User: The target is a bacterial polymer-forming cytoskeletal protein.

Target sequence: MADKRADGDIIAFLGRGTEFDGKLIIKGSIRIDGEFKGEILGSGTLIIGEGANVEADIAVDNLLIFGGVKGNCHIGERVEICSTGKLVGNLKTPAFIVQEGATFDGDCQMGSKTARESLEEG

Starting nanobody, numbered sequentially along the chain: QVQLQESGGGLVEAGGSLRLSCLGSGLITSYIIVGWFRQAPGKEREFVASIEIHTGITNYADSVKGRFTISRDNAKNTVYLQMSSLKPEDTAVYYCAGKRVGRRSVWGQGTQVTVSS

The two are predicted to dock like this:
Amino acid sequence: MADKRADGDIIAFLGRGTEFDGKLIIKGSIRIDGEFKGEILGSGTLIIGEGANVEADIAVDNLLIFGGVKGNCHIGERVEICSTGKLVGNLKTPAFIVQEGATFDGDCQMGSKTARESLEEG
Amino acid sequence: QVQLQESGGGLVEAGGSLRLSCLGSGLITSYIIVGWFRQAPGKEREFVASIEIHTGITNYADSVKGRFTISRDNAKNTVYLQMSSLKPEDTAVYYCAGKRVGRRSVWGQGTQVTVSS
């Protein structure tokens, strides 16, 4: 199910060689191929390209990882770690796909949680 | 210390309206979900309404649908609960709560809403 649609619908692109430290608020599909530190929050799809290094707390609907991610992730629909991808940290997501060759080092809490349940987790 | 502060509670006649405000010491855009809960004496705390800060998606308990509206104003750094067509059964302490990625939820101290019959 083709990543071509996510790539074709990308509304912003942080290319290889870029470095950003801050808060990124997204609506739509965004691809990061460079270095990012901080927070990535919003709706839509976040694609972490091969060679990217992202150290951030992330909350988006869909997360597709070809590169490196370190941080806490709260994902509304689906996370996929592709064969070149690496995720270090805690992950909450209703759907989690780990391709052969991918690395995940952390905890994953799966299952669909309502906004009420998320707020009550204390 | 990150805290949430509720305001706008008070005494109101049945059928009346009130607007509650939830203001945080930090930016409201740092939360992914903000919501309201309420607790009447001798009862368990119950969910009232929530808003996902970055999508705008709202959810309501069945008991308040059509009467209450949750909204956010990022410029004023505030989440509101507009309460209309109030009933004596809405009498409770109302709490604001906020969820951030990787953190425990933050809760306010509560504001009393009393609906007289």

Expert: All structures and binding outcomes here are computed predictions, not measurements.

User: What happens with K99R and V101I together in the binder's CDR3?

Expert: The pair is predicted to impair binding severely. Binder Lys99 forms a salt bridge with target Glu121 but lies near the like-charged target Lys92, while binder Val101 rests against target Asp57 and Asn72. Both replacements are larger, and arginine keeps the positive charge. The mutant cannot be placed reliably on the target, and neither edit can be blamed alone. The start remains the running best.

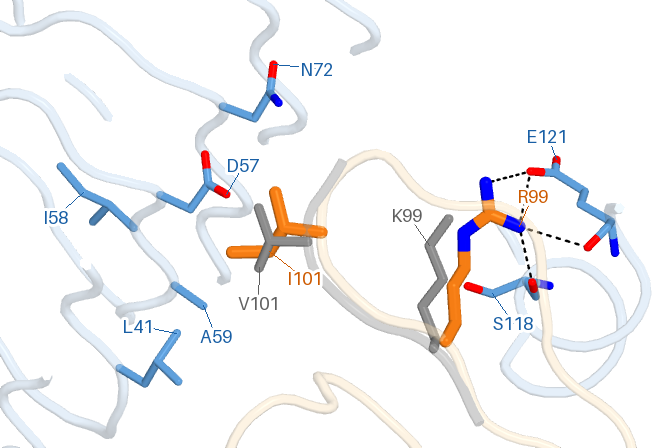
K99R and V101I near target Asp57, Asn72 and Glu121, with old side chains gray, new ones orange and target residues blue. These views use one predicted model apiece and draw its polar contacts as dashes; some don't hold up in repeat predictions, and the text doesn't count them.

User: What about S105F, further along CDR3?

Expert: It is predicted to impair binding greatly and is dropped. Binder Ser105 hydrogen-bonds to the backbone of target Leu119. Phenylalanine replaces a small hydroxyl side chain with a bulky ring that may not fit, though the mutant's structure is too uncertain to confirm this.

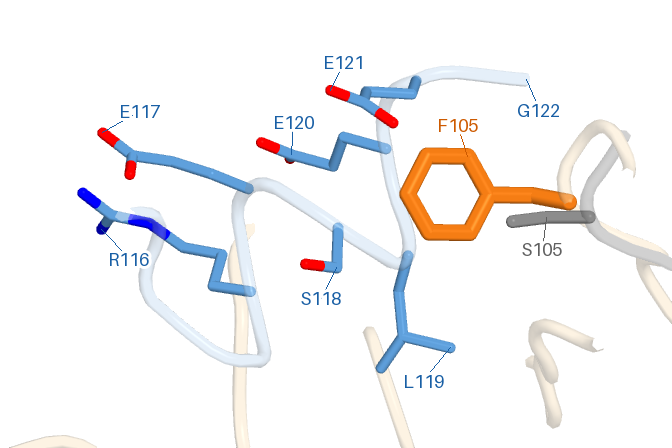
S105F laid onto the earlier design's pose, near target Ser118, Leu119 and Gly122.

User: And I33R in CDR1, combined with S105T?

Expert: These edits are predicted to impair binding sharply, so neither is kept. Binder Ile33 lies against target Ala115 and Leu119, a nonpolar patch that probably suits a charged arginine poorly. Threonine could preserve the serine's hydrogen bond, but no dependable pose emerges, and this mutant cannot separate the two effects.

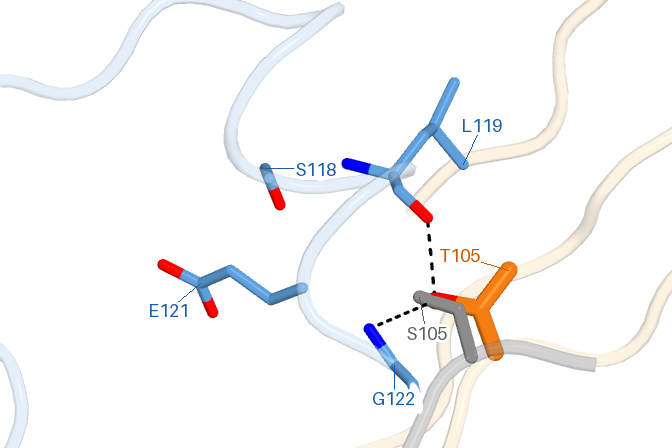
S105T with target Ser118, Leu119, Glu121 and Gly122.

User: How does V101F fare?

Expert: This edit is predicted to impair binding heavily and is discarded. The binder's compact valine sits on target strand residues Asp57 and Asn72. An aromatic ring may need more room than that surface offers, although its contacts cannot be modelled with confidence.

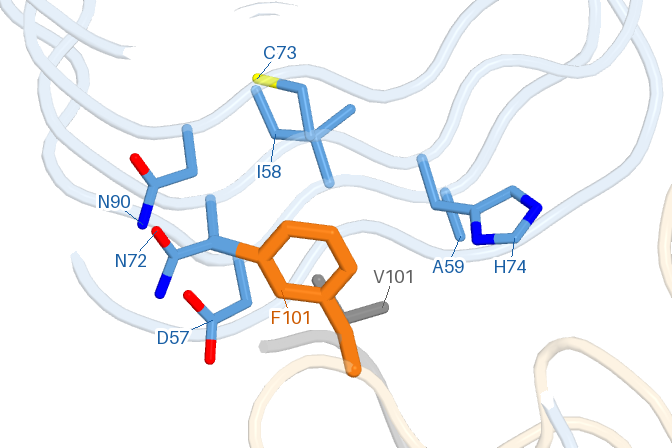
V101F with target Asp57, Ala59, Asn72 and His74.

User: What does S105Y do?

Expert: Like phenylalanine, tyrosine is predicted to impair binding greatly, leaving the start in place. There is no trustworthy pose to inspect. Tyrosine does have a hydroxyl, but at the far end of a ring it probably cannot reproduce serine's bond to the target Leu119 backbone.

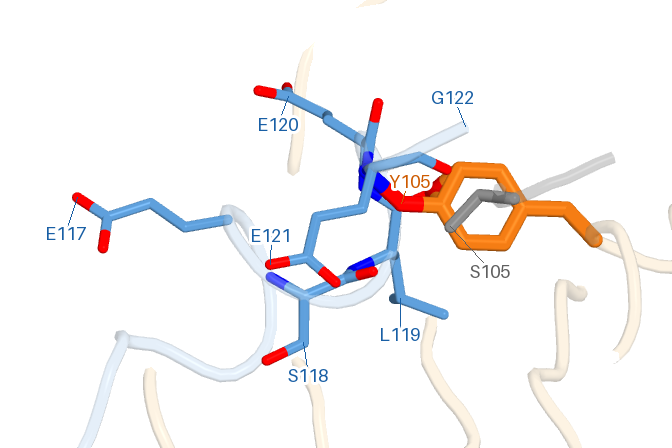
S105Y with target Ser118, Leu119, Glu120 and Gly122.

User: Suppose CDR3 takes G98S and R104F.

Expert: Together they are predicted to impair binding severely and are set aside. Binder Gly98 only grazes target Leu119, and binder Arg104 leans on Gly122, the last residue of the target chain. One edit adds a side chain and the other trades a flexible charge for a ring. With the mutant's placement unresolved, either could be responsible.

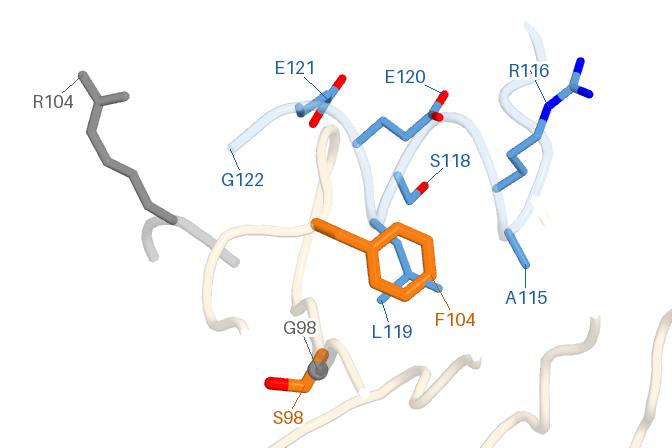
G98S and R104F laid onto the earlier design's pose, near target Leu119, Glu121 and Gly122.

User: What about V34I in CDR1 with G102R in CDR3?

Expert: This mutant is also predicted to impair binding greatly and is not kept. Binder Val34 and Gly102 make only glancing contact with target Leu119 and Asn72, respectively. Those contacts do not explain the loss, and the mutant gives no reliable structure.

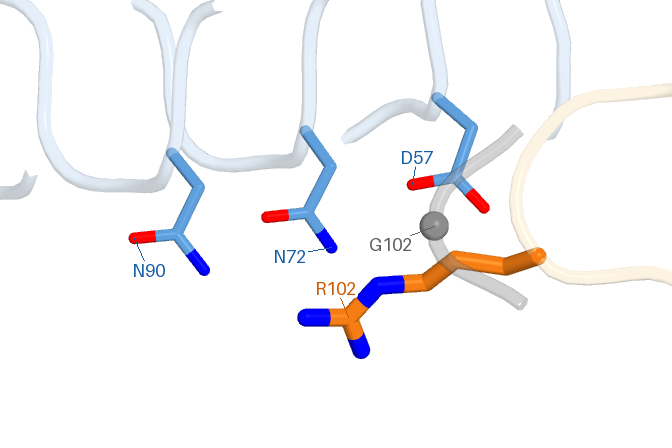
G102R with target Asp57, Asn72 and Asn90.

User: And S50R in CDR2?

Expert: Arginine here is predicted to impair binding drastically, so serine stays. Binder Ser50 just reaches Ala115 and Leu119 on the target helix. A long, charged side chain is plausibly a poor match for that nonpolar surface, though where it would sit is uncertain.

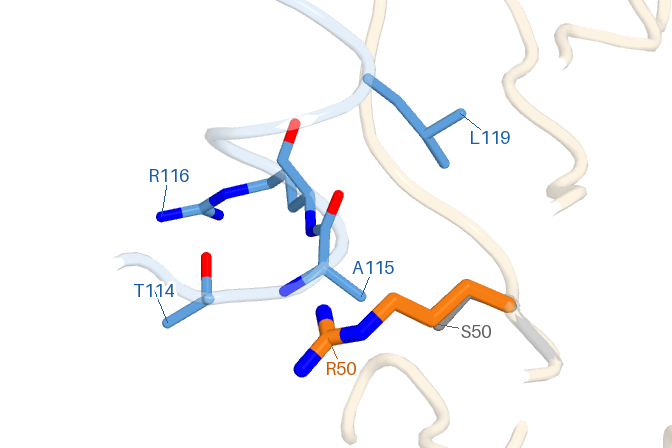
S50R laid onto the earlier design's pose, near target Ala115, Arg116 and Leu119.

User: What comes of R104Y?

Expert: It is predicted to impair binding severely, and the start is still the running best. Binder Arg104 lies against target Gly122, whereas the mutant has no convincing placement. Arginine's charge or flexibility may matter near the acidic end of the target chain, but that is an inference, since no salt bridge is modelled for it.

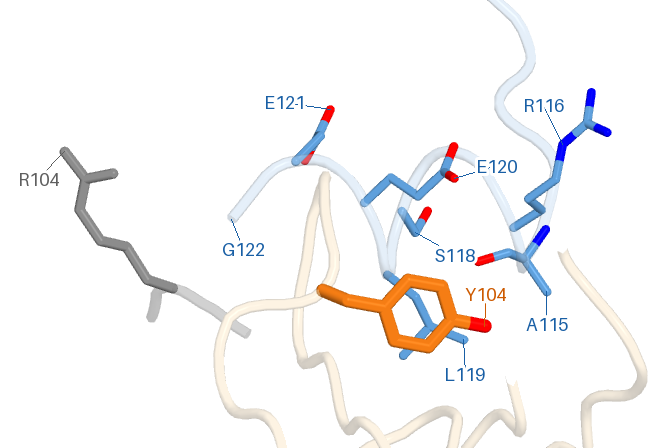
R104Y laid onto the earlier design's pose, near target Glu120, Glu121 and Gly122.

User: How about K99L?

Expert: This edit is predicted to improve binding, making the mutant the running best. Binder Leu99 gives up lysine's salt bridge to target Glu121, but it also removes the positive charge beside target Lys92 and settles against target Ser118. The relief from repulsion and the new packing appear to outweigh the lost bridge. A charged residue has to be judged by all its neighbours.

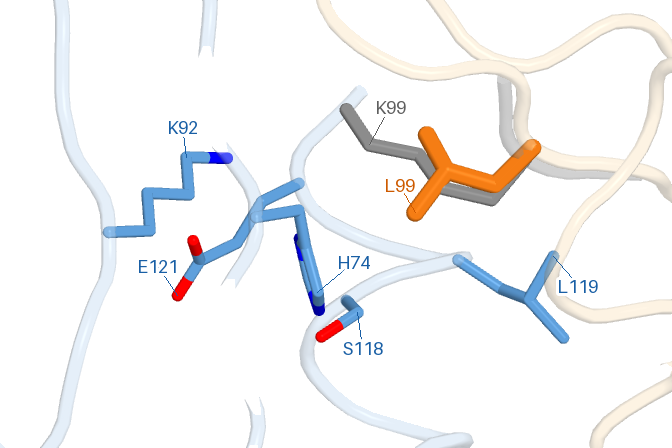
K99L with target Lys92, Ser118 and Glu121.

User: With Leu99 in the binder, what does R104Q do?

Expert: Glutamine is predicted to impair binding greatly, so binder Arg104 is retained. The contact with target Gly122 dwindles to a light touch. Elsewhere, binder Ser30 gains a hydrogen bond to target Glu39, and binder Val101 leaves target Asn72 and meets target Glu39 and Leu41. This suggests the binder shifts, with new contacts that fail to compensate.

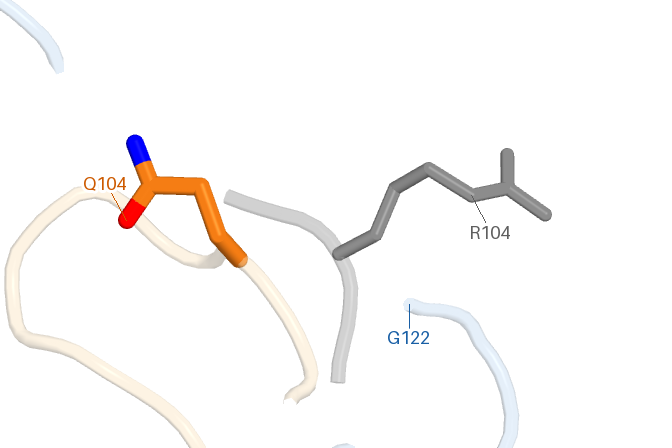
R104Q with target Gly122.

User: What if S105T alone is added to the running best?

Expert: It is predicted to improve binding and is carried forward with K99L. Like the serine it replaces, binder Thr105 hydrogen-bonds to the target Leu119 backbone and touches target Gly122. It also packs against that leucine, probably through its extra methyl group. This casts suspicion on I33R in the earlier pair, although that mutant also lacks K99L.

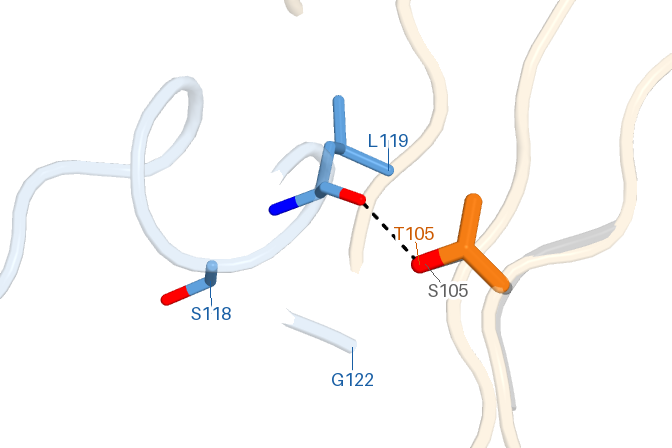
S105T with target Ser118, Leu119 and Gly122.

User: What is the effect of G98P?

Expert: Proline is predicted to impair binding severely and is dropped. Binder Gly98 scarcely meets target Leu119, and the mutant cannot be positioned with confidence, so contacts explain little. Glycine's small size or backbone freedom may be needed at the base of CDR3.

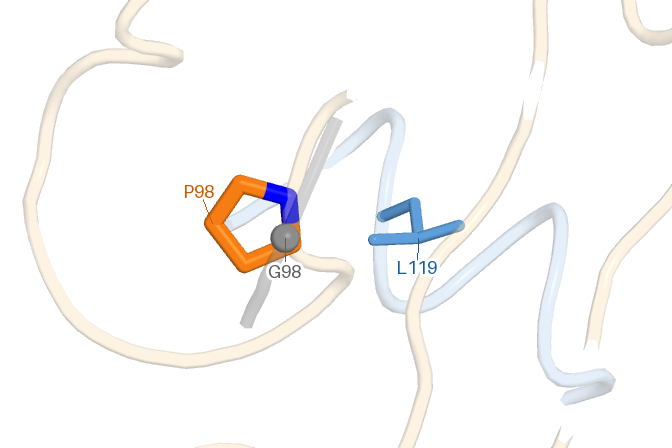
G98P laid onto the earlier design's pose, beside target Leu119.

User: And L27Y in CDR1 together with S50T?

Expert: The combination is predicted to improve binding, and both edits join the running best. Binder Tyr27 only brushes target Lys23, as leucine does. Binder Thr50 turns serine's marginal contact into packing against target Ala115. A small gain in bulk may suit a spot where arginine seems excessive, but neither edit is tested alone, so the credit belongs to the pair.

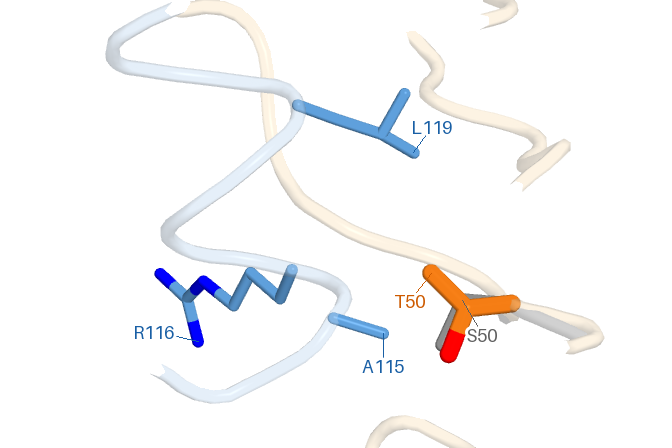
S50T with target Ala115, Arg116 and Leu119.

User: What happens with G98L and T105A?

Expert: They are predicted to impair binding by a wide margin, and neither is kept. Binder Leu98 makes no more than glycine's faint contact with target Leu119. Binder Ala105 still rests on that leucine but loses the hydrogen bond to its backbone, along with threonine's packing and backbone-to-backbone hydrogen bond with target Gly122. Those losses are a plausible cause, though replacing the glycine may contribute.

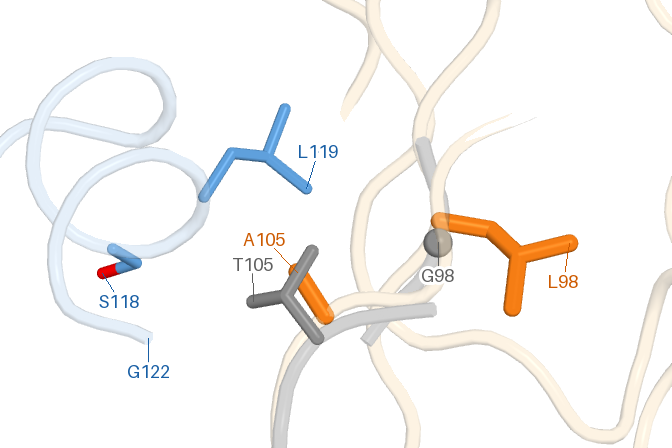
G98L and T105A with target Ser118, Leu119 and Gly122.

User: How does S30H in CDR1 turn out?

Expert: Histidine is predicted to impair binding, so the running best is unchanged. Binder His30 keeps serine's hydrogen bond to target Lys23 and adds packing against it, while binder Arg100 gains a salt bridge to target Glu39. However, binder Thr29 loses its hydrogen bond to target Lys23, and binder Val101 loses contact with target Cys73. The larger side chain may disturb its neighbours' fit.

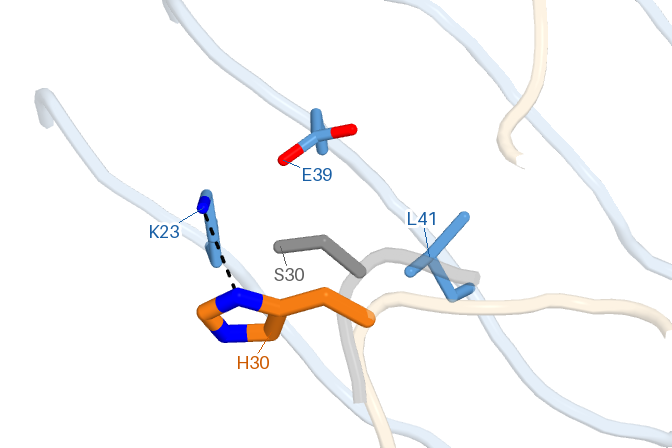
S30H with target Lys23, Glu39 and Leu41.

User: Which design is best overall?

Expert: It carries L27Y, S50T, K99L and S105T. Together they are predicted to improve binding greatly over the start, and the interface is modelled with confidence.

Final sequence: QVQLQESGGGLVEAGGSLRLSCLGSGYITSYIIVGWFRQAPGKEREFVATIEIHTGITNYADSVKGRFTISRDNAKNTVYLQMSSLKPEDTAVYYCAGLRVGRRTVWGQGTQVTVSS

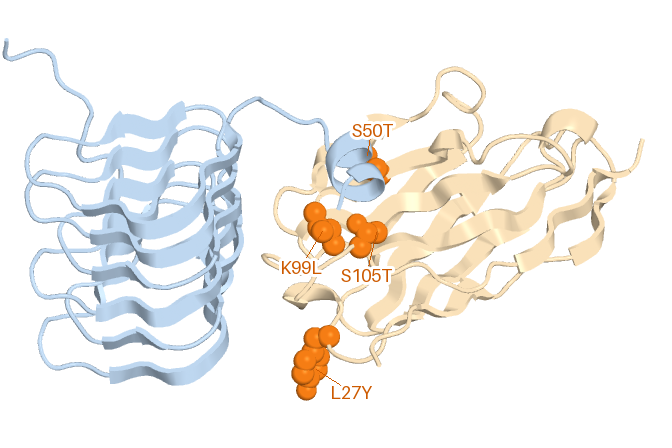
The whole final complex, with the target pale blue, the binder pale orange and side chains that differ from the start as orange spheres.

User: What does this target want from a binder?

Expert: The predictions favor largely nonpolar packing along the target's terminal helix. Binder Ile33 covers target Ala115 and Leu119, binder Thr50 meets target Ala115, and binder Leu99 meets target Ser118 without placing a charge near target Lys92. From the binder's framework, Phe37 contacts target Leu119 and Glu120, and Phe47 contacts target Arg116. At binder position 105 they favor a small hydroxyl side chain, with threonine supplying both packing and a hydrogen bond to the target Leu119 backbone.

On the target's strands, the favored design uses small polar Thr29 and Ser30 to hydrogen-bond to target Lys23, and compact Val101 to cover target Asp57, Ala59 and Asn72 through His74. Binder Ile32 lies on target His74, and binder His54 on target Ile25, Leu41 and Gly42, though no edit tests either.

The predictions also favor keeping binder Arg104 and Gly98. In the binder, they argue against aromatic rings at 101, 104 and 105, arginine at 50 and probably 33, and histidine at 30.